A minibinder against a bacterial integron gene cassette protein

The starting design is a 93-residue minibinder that meets its target, a bacterial integron gene cassette protein, with its third strand, its second helix and the loop after that helix.

Target sequence: MARIVGNIGVKNIRFTKDKIYFELKDGREIGAPLDWFPRLKNASPEERENYYLTANGTGVHWESLDEDISIKYLLREQFCLLDATTERLKA

Starting design: SYFEVLLRIIRDVLKDEPDSAHYEVRGGHIEVYFDEDGAHFILNGKGPLTRRNLVRALRKVRRYMRRPLLSPRTKRILRRIARRLRREVRRMQ

Predicted structure:
Amino acid sequence: MARIVGNIGVKNIRFTKDKIYFELKDGREIGAPLDWFPRLKNASPEERENYYLTANGTGVHWESLDEDISIKYLLREQFCLLDATTERLKA
Amino acid sequence: SYFEVLLRIIRDVLKDEPDSAHYEVRGGHIEVYFDEDGAHFILNGKGPLTRRNLVRALRKVRRYMRRPLLSPRTKRILRRIARRLRREVRRMQ
């Protein structure tokens, strides 16, 4: 049976002081600054743990914070940051 | 109902954007997807049609628009959703 390719579902979520990290089912880990998500940054541990998965496992919704993060958006952002750095070097 | 108001707004705004955004209804929620950005967010459509619930939805849309790296088209769609929500809030005053 052929393996389904492209499943970027969330396996686990962890926080540091200034970042949020998503461990994906395909083995990758992706991080983002908490400054992008002020309600998560200022949330209690209990509020941060009150979430469920959306978009067939590729999104996360925090019920009490009414916040949503999409893995596809974060993956796209990594390439966009690289492009922005390249353009600054050219200018 | 509150859900029907939200659904009407989302459907009306997105009908003009068939190649850049779509929505799904799941368990009293409306999940809105922006294909260009890979982004999505959820409007909670549960509960009664009240001014408080409409303001909560409006605030979420406005907060979401501040997210970095959203395309200009996505921001325009969100602005239209926010404008429609604000209209409904005014009707409840």

All structures and binding outcomes here are computed, not measured.

On the binder's strand, the backbone of G38 hydrogen-bonds to target S70 and Y73, A39 rests on target Y73, and H40 hydrogen-bonds to target T54. F41 and I42 lie against target D68, with I42 also covering target T54 and H61.

From the binder's helix, K60 forms salt bridges with target D66 and D68, while R63 bonds to the target D66 backbone and sits near a like charge, target R39. In the binder's loop, R67 pairs with target E67 and lies across target F37 and Y73, and P68 and L69 meet target W36, Y73, R76 and E77.

The model suggests that S20N+A39L leaves affinity for the target far higher than before. Binder position 20, in a loop, makes no lasting contact either way. Position 39 stays against target Y73, where leucine offers the ring more nonpolar surface. Binder R63 and Y64 also gain polar contacts with target E67, and Y64 with the target D68 backbone, while some packing by binder I42 and P68 is lost. Neither change is tested alone, so the credit cannot be divided. Both carry forward as the running best.

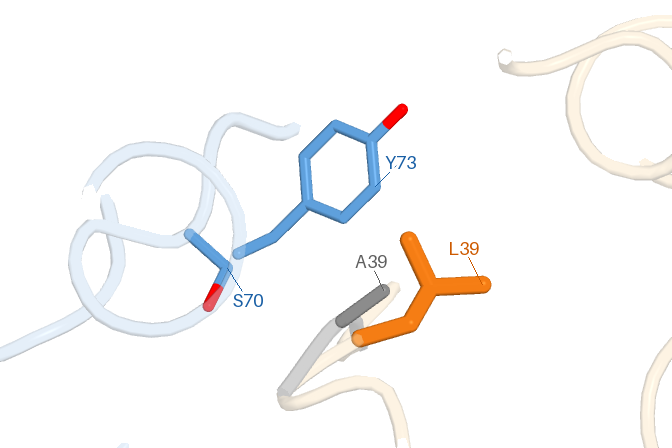
A39L beside target S70 and Y73, with the old side chain gray, the new one orange and target residues blue. Here and below, any dashes link polar atoms that lie close in one sampled model; some don't hold up in repeat predictions, and the text doesn't count them.

With K60A+L69F in place, the binder is predicted to fall far short of the running best. Alanine cannot make the lysine's salt bridges to target D66 and D68, and phenylalanine adds bulk where leucine met target E77. No reliable pose emerges, and either change could be responsible. The pair is dropped.

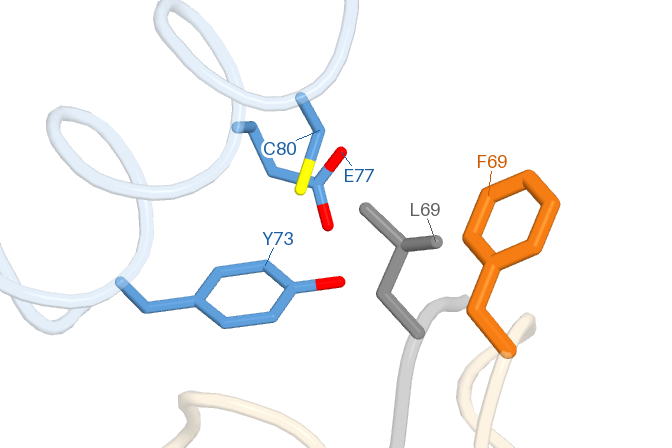
L69F with target Y73, E77 and C80.

Carrying G45A, the binder is expected to attach more firmly. This loop position has no steady contact with the target before or after, so the contacts do not explain the gain. Alanine allows fewer backbone conformations than glycine and may steady the loop just beyond the binding strand. G45A joins the running best.

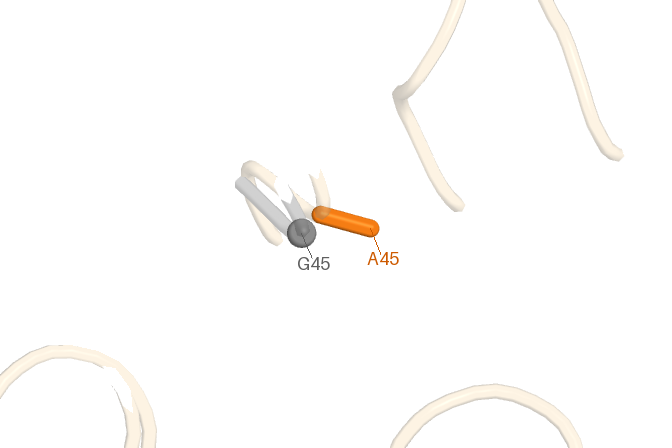
G45A, with no target residue near enough to be drawn.

Computed affinity after K60I stands far below that of the running best. Isoleucine still touches target D66 from the helix, but the salt bridges to target D66 and D68 are gone. Binder R56 picks up a bridge to target D66, apparently without making up the loss. I read this as an acidic patch where packing alone is not enough.

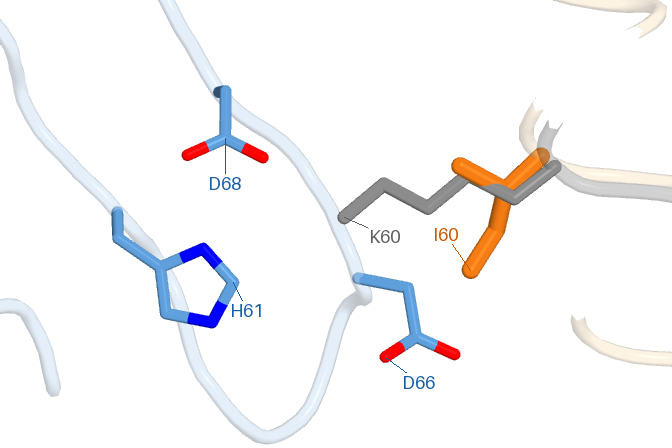
K60I with target H61, D66 and D68.

The R63A+L69V variant's modelled binding is much weaker than that of the running best. Alanine removes the like charge beside target R39, but also gives up the salt bridge to target E67 and the hydrogen bond to the target D66 backbone. Valine keeps the loop's backbone bond to target R76 and packs against target C80 instead of E77. The lost arginine contacts may outweigh any relief from repulsion, though the valine could contribute too.

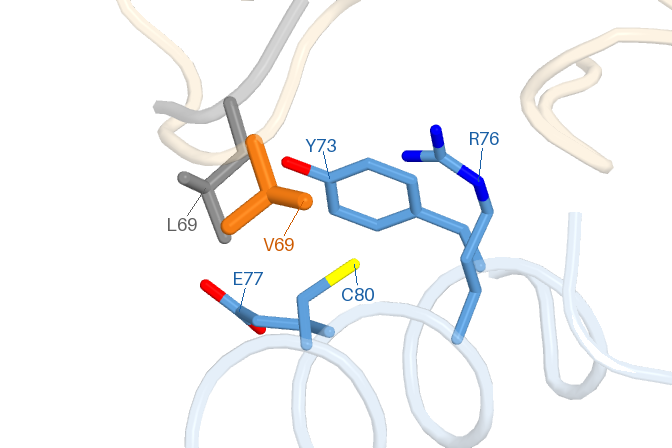
L69V with target Y73, R76, E77 and C80.

R67Q on the binder brings predicted binding down against the running best. Glutamine still lies on target Y73, but being neutral it cannot keep the salt bridge to target E67. That points to a useful role for charge at this loop position, which a new backbone bond from binder D37 to target R76 does not seem to replace.

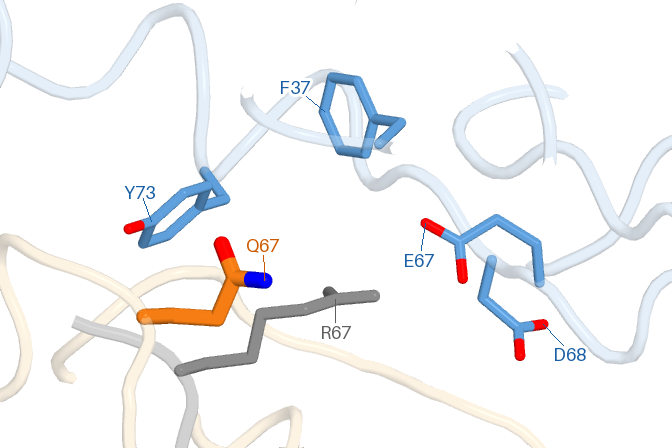
R67Q with target F37, E67, D68 and Y73.

The model suggests that Y64P leaves affinity much lower than before. The tyrosine reaches from the binder's helix to hydrogen-bond with target E67 and the target D68 backbone, and proline does neither. The salt bridge from binder R67 to target E67 also disappears. Proline may distort the helix as well, so side-chain and backbone effects are mixed here.

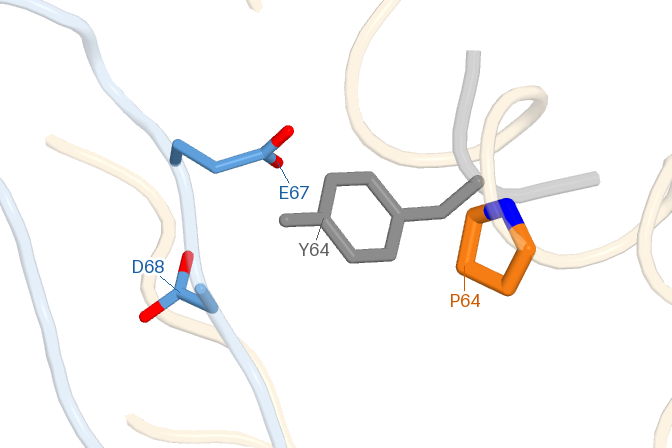
Y64P with target E67 and D68.

With F41N+R67F in place, the binder is computed to underperform the running best by a wide margin. On the strand, asparagine only grazes target D68, where phenylalanine packed. In the loop, the new phenylalanine keeps contact with target Y73 but has no charge for target E67. This agrees with R67Q, although the larger drop cannot be assigned to either change.

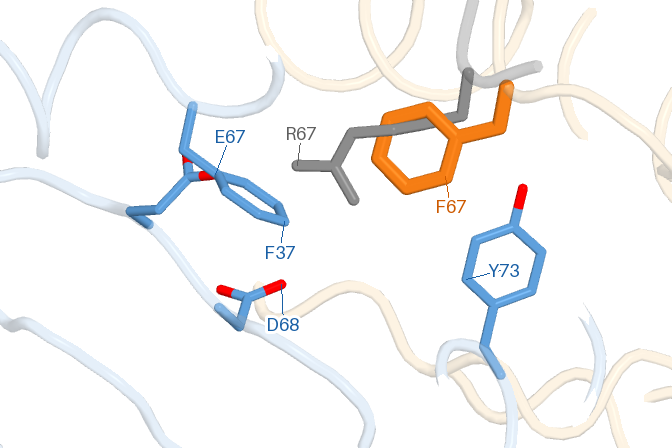
R67F with target F37, E67, D68 and Y73.

Carrying D37K+P68K, the binder is predicted to hold the target far less firmly. Binder position 37 only brushes the target in either form, but lysine brings a positive charge near target K72 and R76, which may be unfavorable. K68 keeps the proline's backbone bond to target Y73. Elsewhere, binder G38 loses its backbone bond to that tyrosine and binder R63 its bridge to target E67, so the pair seems to disturb more than its own loops.

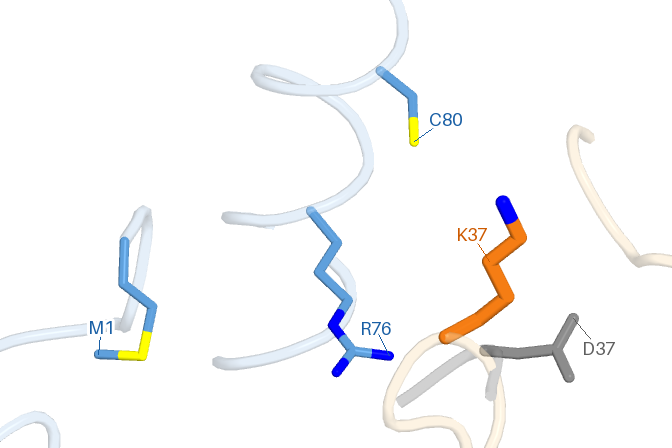
D37K with target M1, R76 and C80.

Predicted affinity after K60N stands far below that of the running best. The binder cannot be placed with confidence, so there are no new contacts to read. Asparagine is polar, but short and neutral, which suggests that hydrogen-bonding capacity cannot stand in for the lysine's salt bridges to target D66 and D68.

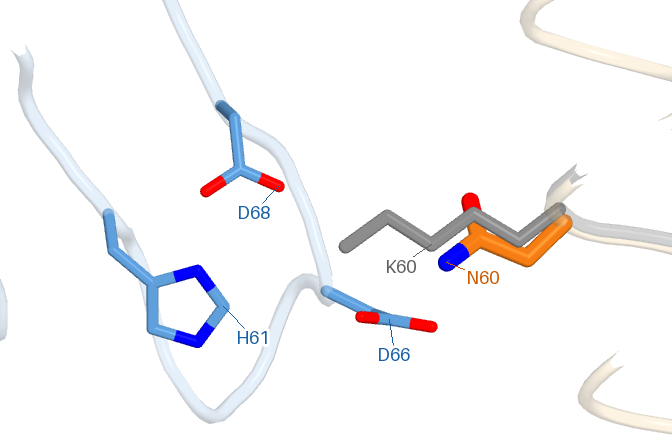
K60N, laid onto the earlier design's pose, with target H61, D66 and D68.

The Y64H variant's modelled binding trails that of the running best. Histidine only skims target E67 and D68, where tyrosine made hydrogen bonds, probably because the smaller ring cannot reach as far as the tyrosine hydroxyl. Binder R63 also loses its bridge to target E67, and binder H29 a hydrogen bond to target E63.

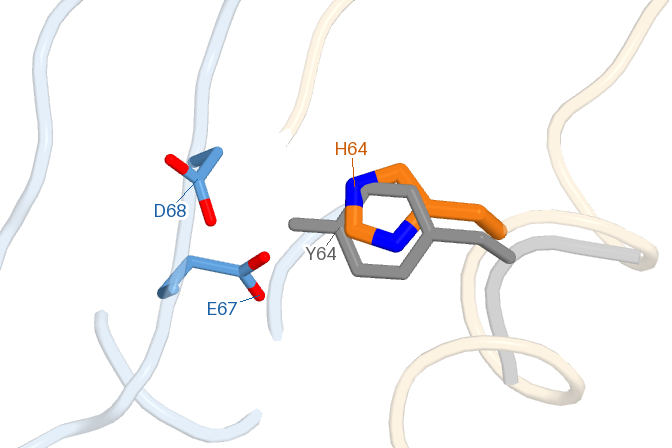
Y64H with target E67 and D68.

Y64A on the binder sends predicted binding sharply down from the running best. The position no longer holds any contact, and binder R63 again lets go of target E67. Alanine suits a helix, so the earlier proline result need not rest on backbone distortion. Losing the tyrosine's hydrogen bonds fits all three replacements, with histidine perhaps costing less because it retains some contact.

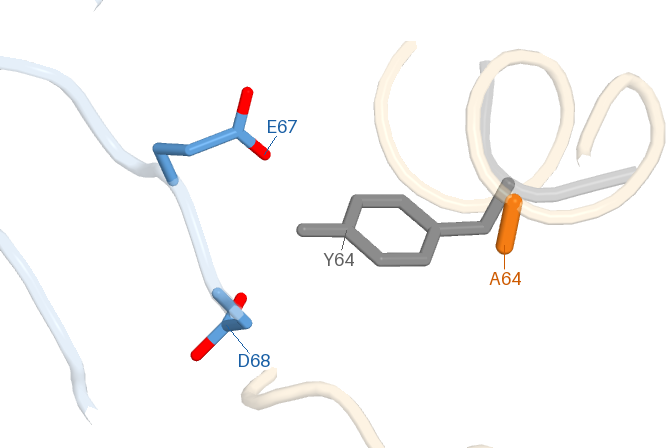
Y64A with target E67 and D68.

The model suggests that L39K leaves affinity far lower than before. Leucine lay against target Y73, and with lysine no trustworthy pose is found. Since alanine and leucine both pack there, the likely reading is that this strand position suits a nonpolar side chain and tolerates a charged one poorly.

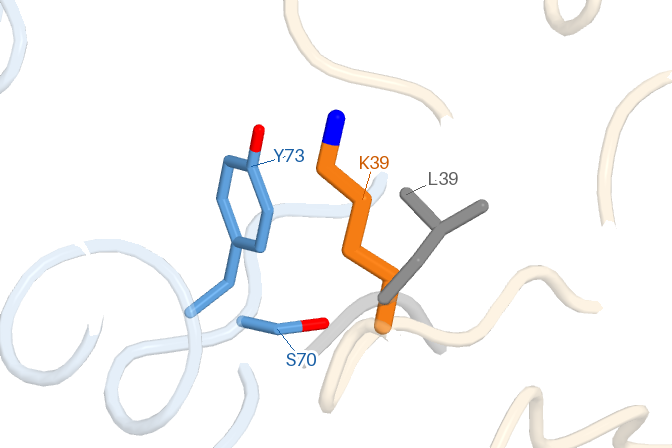
L39K with target S70 and Y73.

With P68H in place, the binder is expected to perform far below the running best. Histidine packs against target Y73, but the loop's backbone hydrogen bond to that residue is lost. Contacts shift further away too: binder H40 gains packing, while binder G38, F41 and R63 lose contacts with target S70, D68 and D66, respectively. Proline's rigidity may help set the loop's shape, which would also fit the variant containing P68K.

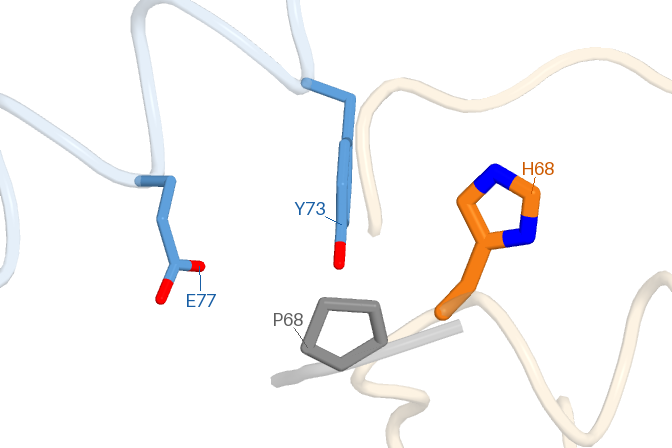
P68H with target Y73 and E77.

Carrying K60R, the binder is predicted to attach much less firmly. The positive charge is retained, yet no dependable pose results, so contacts cannot show why. Taken with the other replacements here, this suggests that target D66 and D68 need lysine's particular reach and compact charged tip, which arginine's broad, flat group does not reproduce.

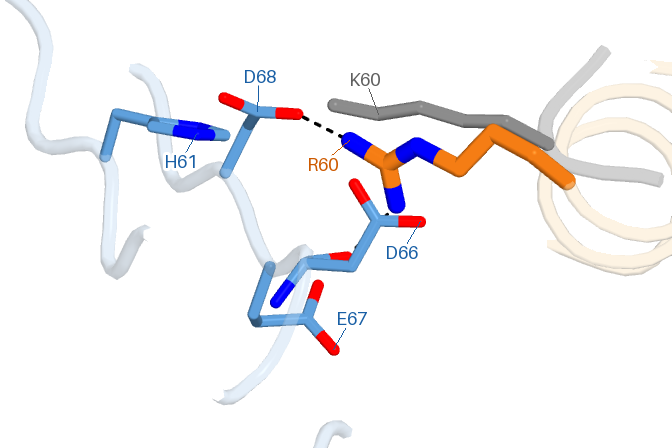
K60R with target H61, D66, E67 and D68.

Computed affinity after H40Y stands above that of the running best. In the design it is made from, the histidine only lightly touches target T54, A55, D68 and S70. Tyrosine packs against all of them and hydrogen-bonds to target T54, so its longer side chain seems to fill this surface better. Binder P68 and L69 gain packing on target W36, while hydrogen bonds from binder H29 to target E63 and from binder G38 to target Y73 are lost. H40Y is kept.

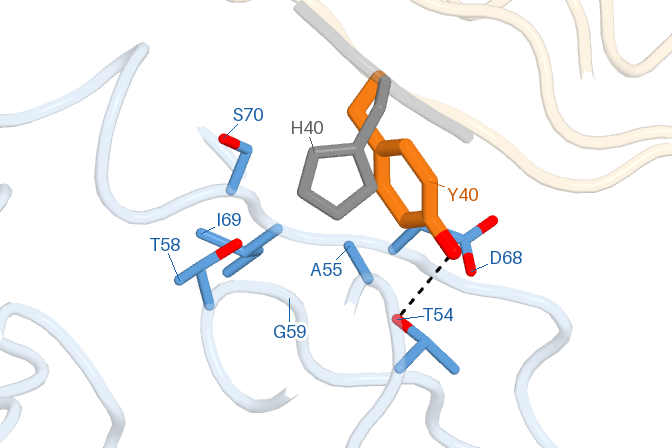
H40Y with target residues including T54, A55, D68 and S70.

The best design overall carries S20N+A39L+H40Y+G45A. It is predicted to bind far better than the start, and its interface is modelled with confidence.

Final design: SYFEVLLRIIRDVLKDEPDNAHYEVRGGHIEVYFDEDGLYFILNAKGPLTRRNLVRALRKVRRYMRRPLLSPRTKRILRRIARRLRREVRRMQ

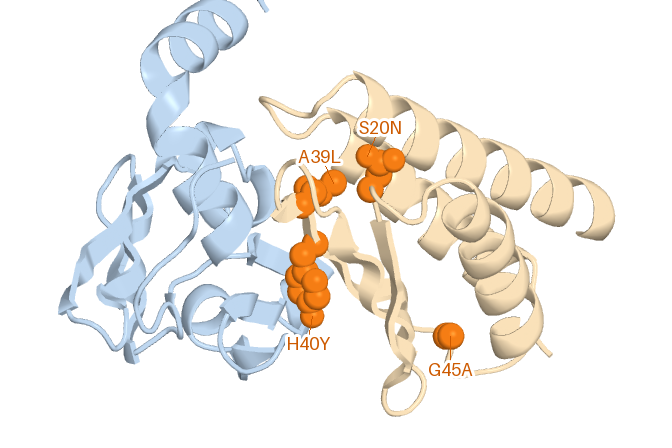
The whole final complex, with the target pale blue, the binder pale orange and side chains that differ from the start as orange spheres.

The predictions favor a binder that closely matches the target's acidic stretch of D66, E67 and D68. That means lysine specifically at binder position 60, tyrosine at 64 for its hydrogen bonds, and arginine at 67 for its salt bridge. Arginine at 63 probably belongs with them, though it is only changed as part of a pair. Along the binder's strand, they favor a nonpolar residue such as leucine at 39 and tyrosine at 40, with F41 and I42 supplying further packing. In its loops, they favor alanine over glycine at 45 and proline at 68, with L69 retained against target W36 and E77. They argue against neutralizing the charges that face the acidic stretch, treating arginine as equivalent to lysine at 60, shortening the side chain at 64, or putting lysine at 39.